# A nanobody against a MarR family regulator

The target is a MarR family transcriptional regulator from Actinomycetota, possibly a single domain of it: MRRRLRQSQAEGELTLPETAALSRLHRAGPTTSAALARLEQITPQSMGATLGSLEARGLVARGADPDDGRRVILSLTAAGGEVLRSRRNAKAEQLAQALAAEFTREELAQLLAAAPLIERVAERL

The starting binder is a 114-residue nanobody (VHH): DVQLQESGGGLVQAGGSLRLSCAASGSISSFDEVGWWRQAPGKEREFVARIDRSGDTLLADSVKGRFTISIDSAENTLALQMNRLKPEDTAVYYCFASKKQFYWGQGTQVTVSS

Numbering runs sequentially along each chain, without an antibody scheme. All structures and binding effects here are computational predictions; nothing has been measured.

The site centres on the target's strands around Ala61, Ile73 and Ser75. Beside them lie the Pro30 loop, an acidic loop from Asp65 to Asp68, and helical surfaces at His26 to Ala28 and Ala78 to Arg85. The nanobody lays CDR3 across the strands and covers Pro30 with framework aromatics. Its Glu44 and Arg45 form salt bridges with target Arg71 and Asp67, respectively.

Each round modifies the baseline, the best design so far, and is compared with it.

## The strands and their flanks

Round 1 is p.Asp32Leu + p.Asp56Glu + p.Ser98Asp + p.Phe102Ile. Binder Asp32 rests against target Thr77 and Ala78, hydrogen-bonding to the latter's backbone, while Asp56 grazes target Arg85. Ser98 hydrogen-bonds to target Ser75, and Phe102 covers target Ala61, Arg62, Gly63, Ile73 and Ser75.

With these in place, the binder is predicted to fall far below the baseline. No reliable complex emerges. Leucine has no side-chain hydrogen bond to offer and isoleucine lacks a flat ring, so either could be responsible.

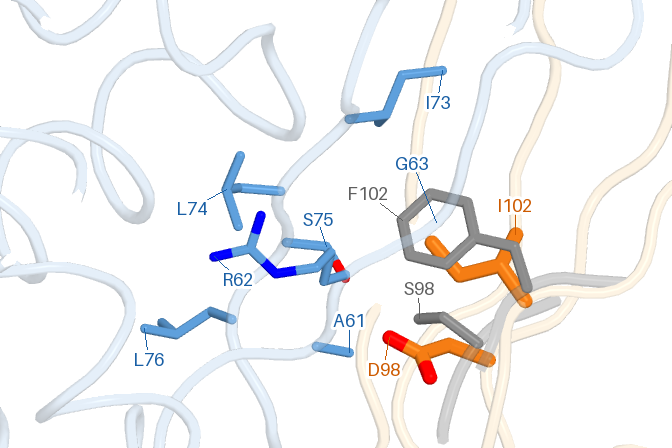
p.Phe102Ile and p.Ser98Asp, overlaid on the baseline pose near target Ala61, Ile73 and Ser75, with old side chains gray, new ones orange and target residues blue. Throughout, dashed lines are the polar contacts of just the one model drawn; some don't hold up in repeat predictions, and the text doesn't count them.

Round 2 brings p.Phe31Leu + p.Glu33Met + p.Leu58Tyr + p.Lys100Gly. Binder Phe31 has no lasting contact, Glu33 brushes target Pro30, Ser75 and Leu76, and Lys100 skims target Ala61 and Arg62. Leu58 sits against target Arg27 and Ala28.

Introducing these sharply lowers predicted affinity, leaving the binder's position uncertain. Leu58 has the firmest contact of the group, and tyrosine may be too bulky there.

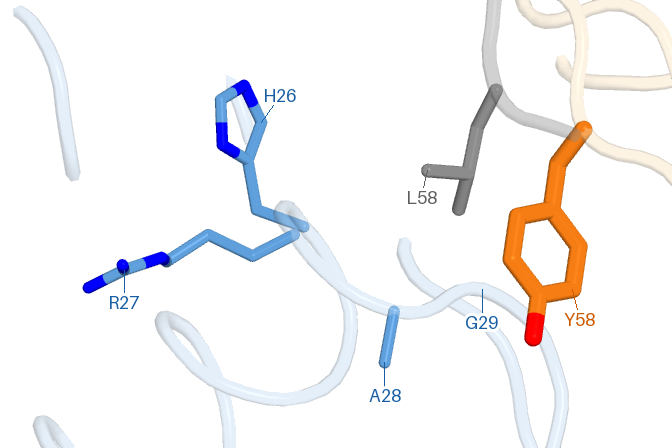
p.Leu58Tyr beside target Arg27 and Ala28.

Round 3 combines p.Asp32Leu + p.Ser98Phe + p.Phe102Trp, replacing the binder's hydrogen-bonding partners for target Ala78 and Ser75 and its ring over the strands.

This seems to hurt modelled binding badly, and no convincing pose forms. Added hydrophobic bulk apparently cannot compensate for the polar contacts, or simply does not fit.

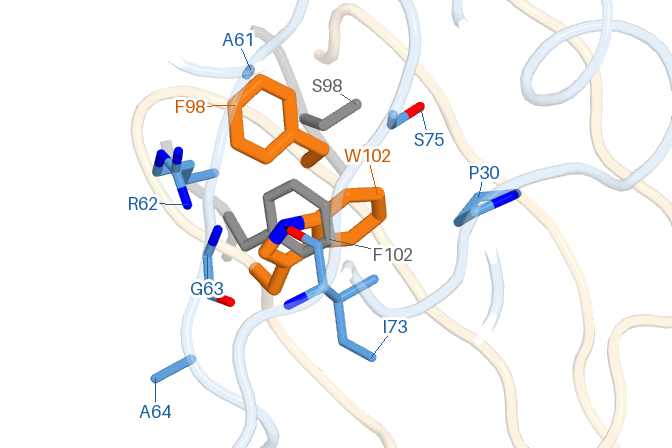
p.Phe102Trp and p.Ser98Phe against target Pro30, Ala61, Ile73 and Ser75.

Round 4 tests p.Glu33Phe + p.Leu58Ile + p.Ser98Arg + p.Phe102Ala. The outgoing residues touch, in order, target Pro30 (lightly), Arg27 and Ala28, Ser75, and the strand face.

The modelled variant binds far less well and cannot be placed reliably. Alanine would leave much of the strand face uncovered, though the other substitutions may contribute.

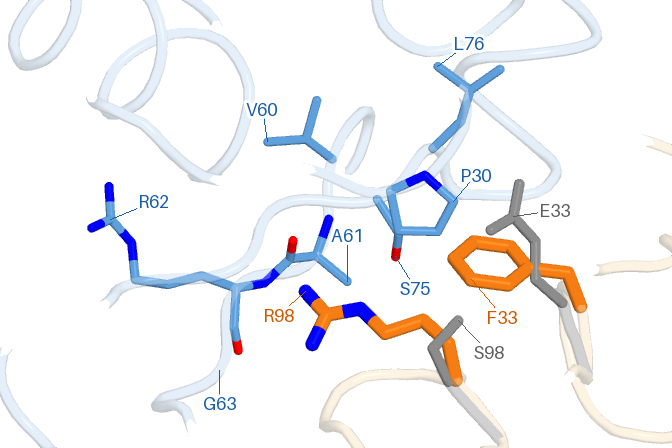
p.Glu33Phe and p.Ser98Arg, overlaid on the baseline pose near target Pro30, Ala61 and Ser75.

Round 5 is p.Asp32Asn + p.Glu33Asp + p.Asp52Ser + p.Ser54Gly. Binder Asp32 holds the target's Ala78 backbone, Glu33 and Ser54 just reach target Pro30 and Arg85 respectively, and Asp52 has no steady partner.

Predicted affinity is much lower than the baseline's, with no dependable pose. These mild substitutions might cost a charged hydrogen-bond acceptor at 32 or loosen CDR2, but the contacts do not settle it.

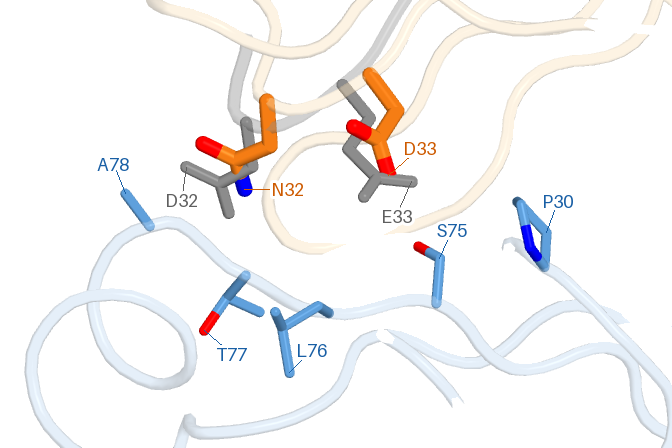
p.Asp32Asn and p.Glu33Asp near target Pro30, Thr77 and Ala78.

Round 6 makes p.Asp56Gln + p.Leu58Phe + p.Phe102His. Binder Asp56 is marginally in touch with target Arg85, Leu58 meets Arg27 and Ala28, and Phe102 spans the strands.

In predicted binding, this is a long step backward, and the docking becomes uncertain. Histidine may be too polar for the strand face, or a ring too large at 58.

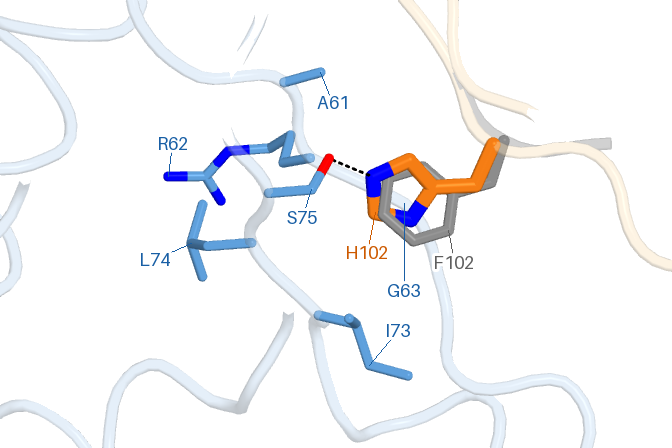
p.Phe102His over target Ala61 to Gly63, Ile73 and Ser75.

Round 7 introduces p.Glu33Met + p.Lys99Ile + p.Lys100Met + p.Phe102Gln. Binder Glu33 skims the target near Pro30 and both lysines graze target Ala61, whereas Phe102 lies broadly on the strands.

So altered, the binder is expected to underperform the baseline severely. It finds no clear orientation, plausibly because a flexible amide is a poor stand-in for the phenyl ring.

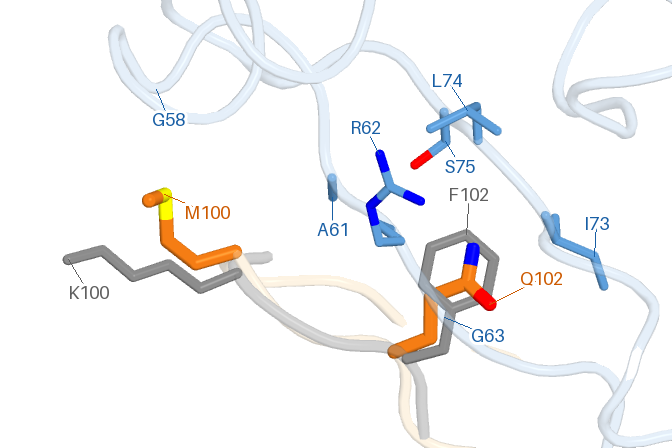
p.Phe102Gln and p.Lys100Met, overlaid on the baseline pose near target Ala61, Arg62 and Ile73.

## The helical edges and neighbouring contacts

Round 8 stays within CDR2: p.Arg53Glu + p.Ser54Thr + p.Leu58Asp. Binder Arg53 leans on target Ala78, Ser54 grazes Arg85, and Leu58 contacts Arg27 and Ala28.

These changes greatly reduce computed affinity and yield no trustworthy complex. Although target Arg27 is positive, position 58 may need nonpolar contact more than an opposing charge.

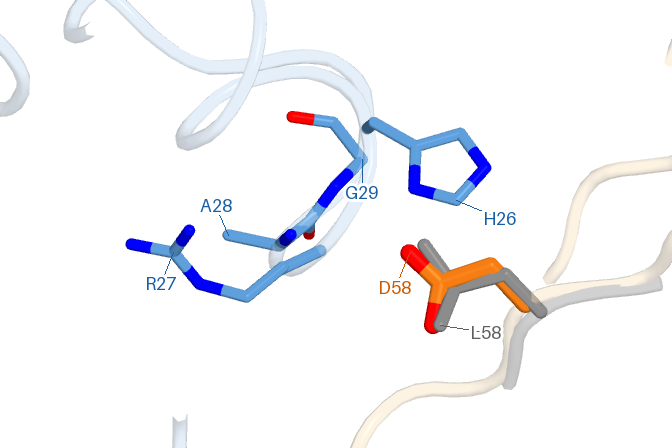
p.Leu58Asp, overlaid on the baseline pose beside target Arg27 and Ala28.

Round 9 is p.Asp32Val + p.Glu33Val + p.Lys99Glu + p.Phe102Tyr. Binder Asp32 engages target Thr77 and Ala78, Glu33 and Lys99 lightly touch target Pro30 and Ala61 respectively, and Phe102 covers the strands.

The set seems to harm predicted binding heavily, and the pose is unresolved. Valine forfeits the side-chain hydrogen bond at 32, so tyrosine's extra hydroxyl cannot be singled out.

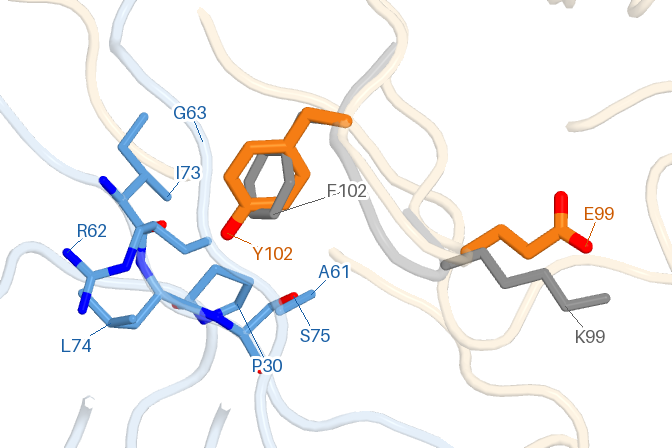
p.Phe102Tyr and p.Lys99Glu, overlaid on the baseline pose near target Ala61, Arg62 and Ile73.

Round 10 tries p.Glu33Leu + p.Ser54Trp + p.Lys100Gly. The outgoing residues make only glancing contacts: Glu33 with target Pro30, Ser75 and Leu76, Ser54 with Arg85, and Lys100 with Ala61 and Arg62.

In the model this enhances binding, and it becomes the baseline. Binder Trp54 lies along target Ala78, Gly81, Glu82 and Arg85, and binder Asp56 gains a salt bridge to Arg85. Leu33 still touches only lightly, and Gly100 has no steady contact. Small alanine and glycine residues leave room on a helix for an indole, making tryptophan a plausible contributor, though it is not tested alone.

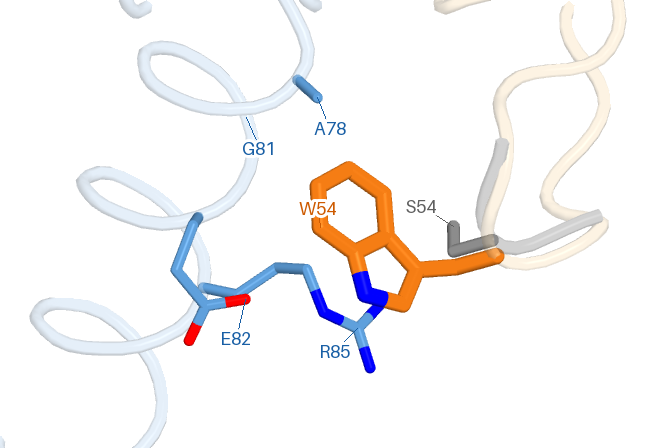
p.Ser54Trp along target Ala78, Gly81, Glu82 and Arg85.

Round 11 applies p.Asp32Lys + p.Trp54Phe + p.Leu58Ile + p.Ser98Tyr. Binder Asp32 bonds to the target's Ala78 backbone, Trp54 covers the adjoining helix, and Leu58 meets target Arg27 and Ala28. Ser98 now just brushes target Ala61 and Ser75.

Affinity is predicted to be far lower, with no credible placement. Lysine turns a hydrogen-bond acceptor into a donor, one of several possible causes.

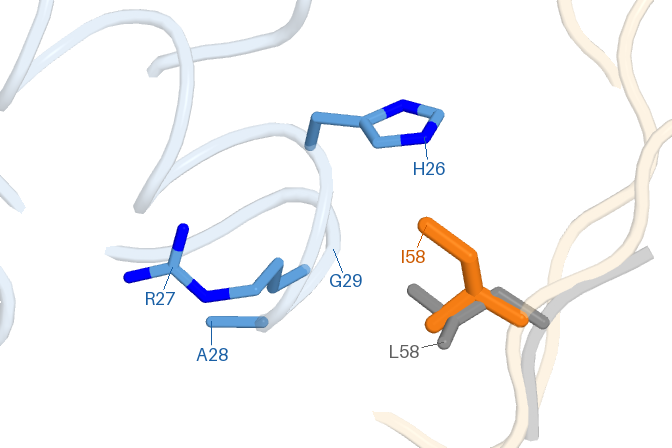
p.Leu58Ile, overlaid on the baseline pose beside target Arg27 and Ala28.

Round 12 is p.Leu33Phe + p.Arg53Glu + p.Leu58Ile. Binder Leu33 skims target Pro30, Ser75 and Leu76, Arg53 touches Ala78, and Leu58 rests on Arg27 and Ala28.

This is a major predicted setback, without a well-defined complex. A ring may crowd position 33, or isoleucine's branching may suit 58 poorly.

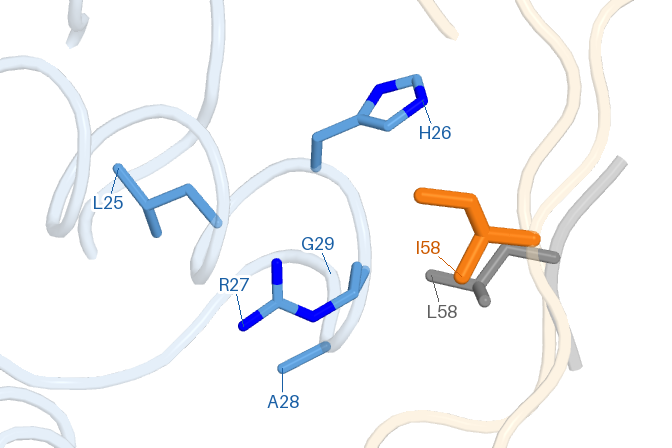
p.Leu58Ile next to target His26, Arg27 and Ala28.

Round 13 makes p.Phe102Pro alone, replacing the ring that covers target Ala61 to Gly63, Ile73 and Ser75.

The binder is predicted to fare far worse than the baseline and has no settled pose. Proline both removes the aromatic surface and constrains the backbone, and either could explain the loss.

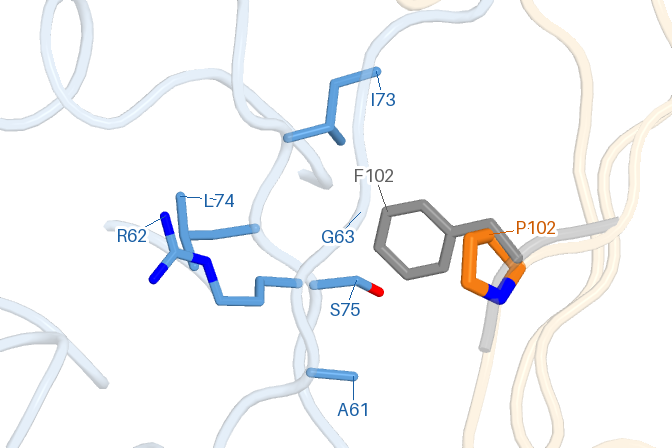
p.Phe102Pro, overlaid on the baseline pose above target Ala61 to Gly63 and Ile73.

Round 14 is p.Leu33Lys, at a residue only just in contact with target Pro30, Ser75 and Leu76.

Introducing lysine cuts predicted affinity steeply, and the docking is no longer reliable. Both glutamate and leucine are accommodated here, so the trouble may be a long, positive side chain in a sheltered spot. Light contact does not make a position free to vary.

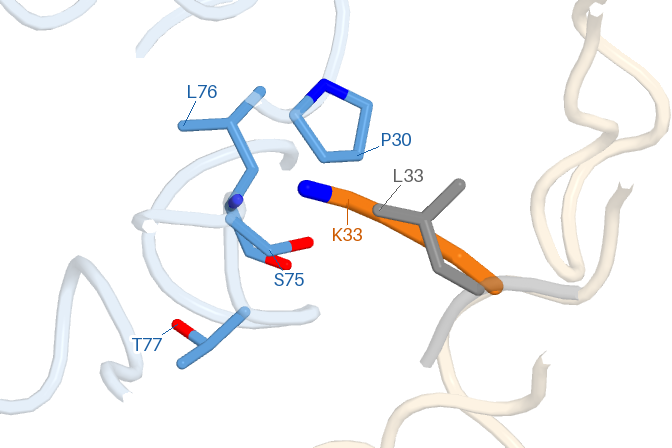
p.Leu33Lys, overlaid on the baseline pose among target Pro30, Ser75 and Leu76.

Round 15 is p.Arg53Asp. The binder's arginine lies against target Ala78, near the positive Arg85.

This seems to help modelled binding and is carried forward. Asp53 keeps the Ala78 contact and forms a salt bridge with target Arg85. Binder Leu33 settles against target Pro30, while Trp54 retains Arg85 but leaves Ala78, Gly81 and Glu82. The gain probably reflects the new ion pair, removal of a bulky positive side chain, or both. Glutamate at 53 appears only alongside other substitutions, so those rounds do not contradict this.

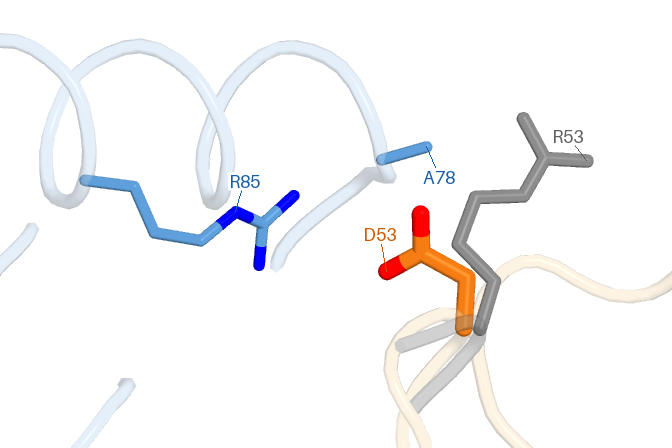
p.Arg53Asp with target Ala78 and Arg85.

## Around target Pro30, Ser75 and Arg85

Round 16 combines p.Asp52Asn + p.Phe96Arg + p.Ser98Gly. In this baseline their contacts are all faint: Asp52 with target Arg85, Phe96 with Pro30, and Ser98 with Ala61 and Ser75.

Modelled binding is badly impaired, with no convincing arrangement of the chains. Arginine probably puts an unpaired charge into the nonpolar surroundings of target Pro30.

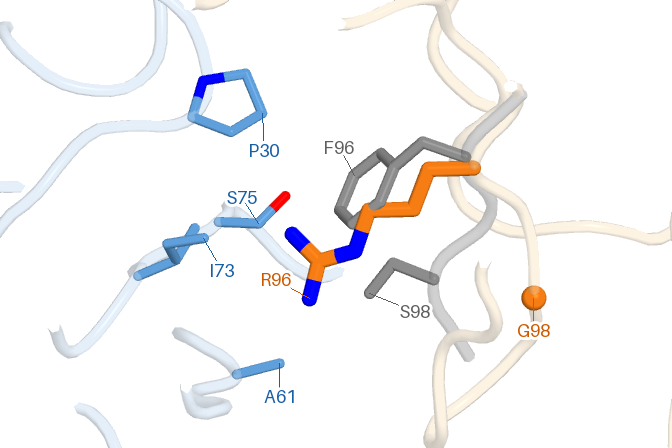
p.Phe96Arg and p.Ser98Gly, overlaid on the baseline pose near target Pro30, Ile73 and Ser75.

Round 17 tests p.Ser30Asp + p.Val34Met + p.Trp54Ser + p.Asp56Arg. Binder Ser30 and Val34 make no steady contact, Trp54 leans on target Arg85, and Asp56 grazes target His26.

Expected affinity is much lower, and the binder's placement is unclear. Losing the indole while adding positive charge near target Arg85 could account for it, as could a change within the fold at 34.

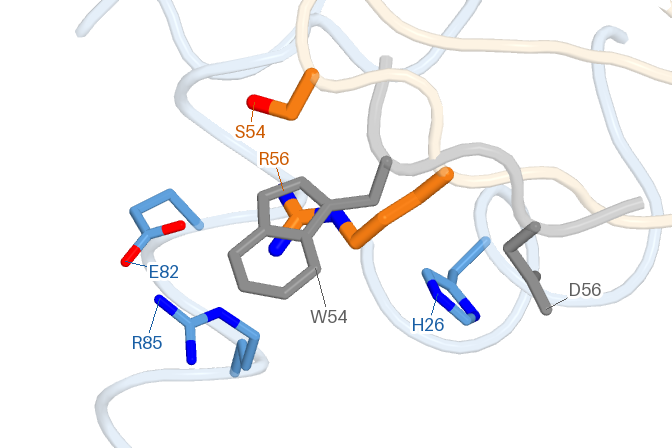
p.Asp56Arg and p.Trp54Ser near target His26, Glu82 and Arg85.

Round 18 is p.Asp56Met + p.Ser98Ala + p.Phe102Tyr. Binder Asp56 brushes target His26, Ser98 brushes Ala61 and Ser75, and Phe102 spans the strands.

By prediction this is a large step down, and no reliable pose remains. Tyrosine's hydroxyl may fit poorly, but the polar groups lost at 56 and 98 could also matter.

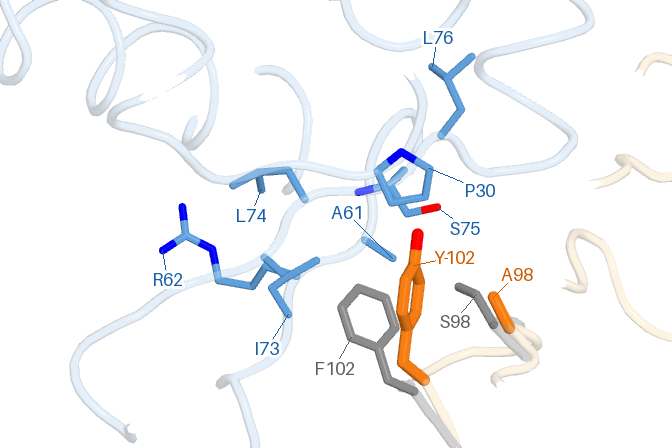
p.Phe102Tyr and p.Ser98Ala, overlaid on the baseline pose near target Ala61, Ile73 and Ser75.

Round 19 brings p.Asp53Ala + p.Asp56Glu + p.Phe96Trp + p.Ser98Gln. Binder Asp53 touches target Ala78 and pairs with Arg85. Asp56 skims target His26, Phe96 skims Pro30, and Ser98 skims Ala61 and Ser75.

With these in place, the binder is predicted to outperform the baseline and replaces it. Trp96 presses against target Pro30 and Ser75, while Gln98 contacts Ala61 and hydrogen-bonds to Ser75 and the Leu76 backbone. Ala53 gives up the salt bridge and only grazes Ala78, and Glu56 lightly touches His26 and Arg85. Binder Trp54 regains target Ala78, Gly81 and Glu82, although Leu33 loosens from Pro30 and Trp104 from Ile73. The larger ring and longer, neutral amide probably fill the centre better, but no substitution can be credited separately.

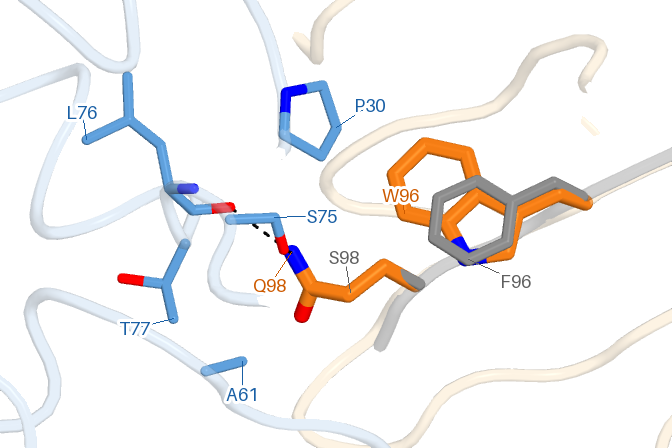
p.Ser98Gln and p.Phe96Trp against target Pro30, Ala61, Ser75 and Leu76.

## What the target wants

The best design overall is that of round 19: DVQLQESGGGLVQAGGSLRLSCAASGSISSFDLVGWWRQAPGKEREFVARIDAWGETLLADSVKGRFTISIDSAENTLALQMNRLKPEDTAVYYCWAQKGQFYWGQGTQVTVSS

It carries p.Glu33Leu + p.Arg53Ala + p.Ser54Trp + p.Asp56Glu + p.Phe96Trp + p.Ser98Gln + p.Lys100Gly. Its interface is modelled with confidence, and it is predicted to bind far better than the starting nanobody.

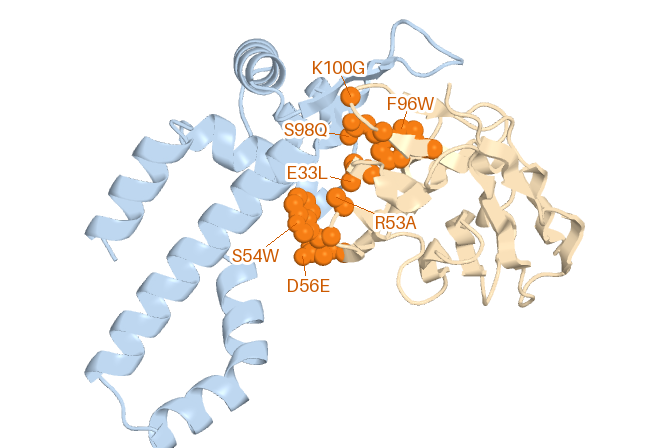
The final complex, target pale blue and binder pale orange, with side chains that differ from the start as orange spheres.

The predictions favor aromatic cover from the binder: Phe102 on the strands, Trp37, Phe47 and Trp96 around target Pro30, and Trp54 along the Ala78 to Arg85 helix. Binder Leu58 supplies aliphatic contact with target Arg27 and Ala28. The polar anchors are binder Asp32 to the target's Ala78 backbone, Gln98 to Ser75 and Leu76, and Arg50 to the His26 backbone. Framework Glu44 pairs with target Arg71, and Arg45 with Asp65 and Asp67.

They also favor a short side chain at binder 53, where the salt bridge appears optional, and keeping an acid at 56. They argue against lysine at 33, proline at 102 and, less directly, positive charge at 53, 56 or 96. Every variant that replaces Asp32, Leu58 or Phe102 is predicted to bind far worse, so these are best retained, bearing in mind that nearly all that evidence comes from combined substitutions.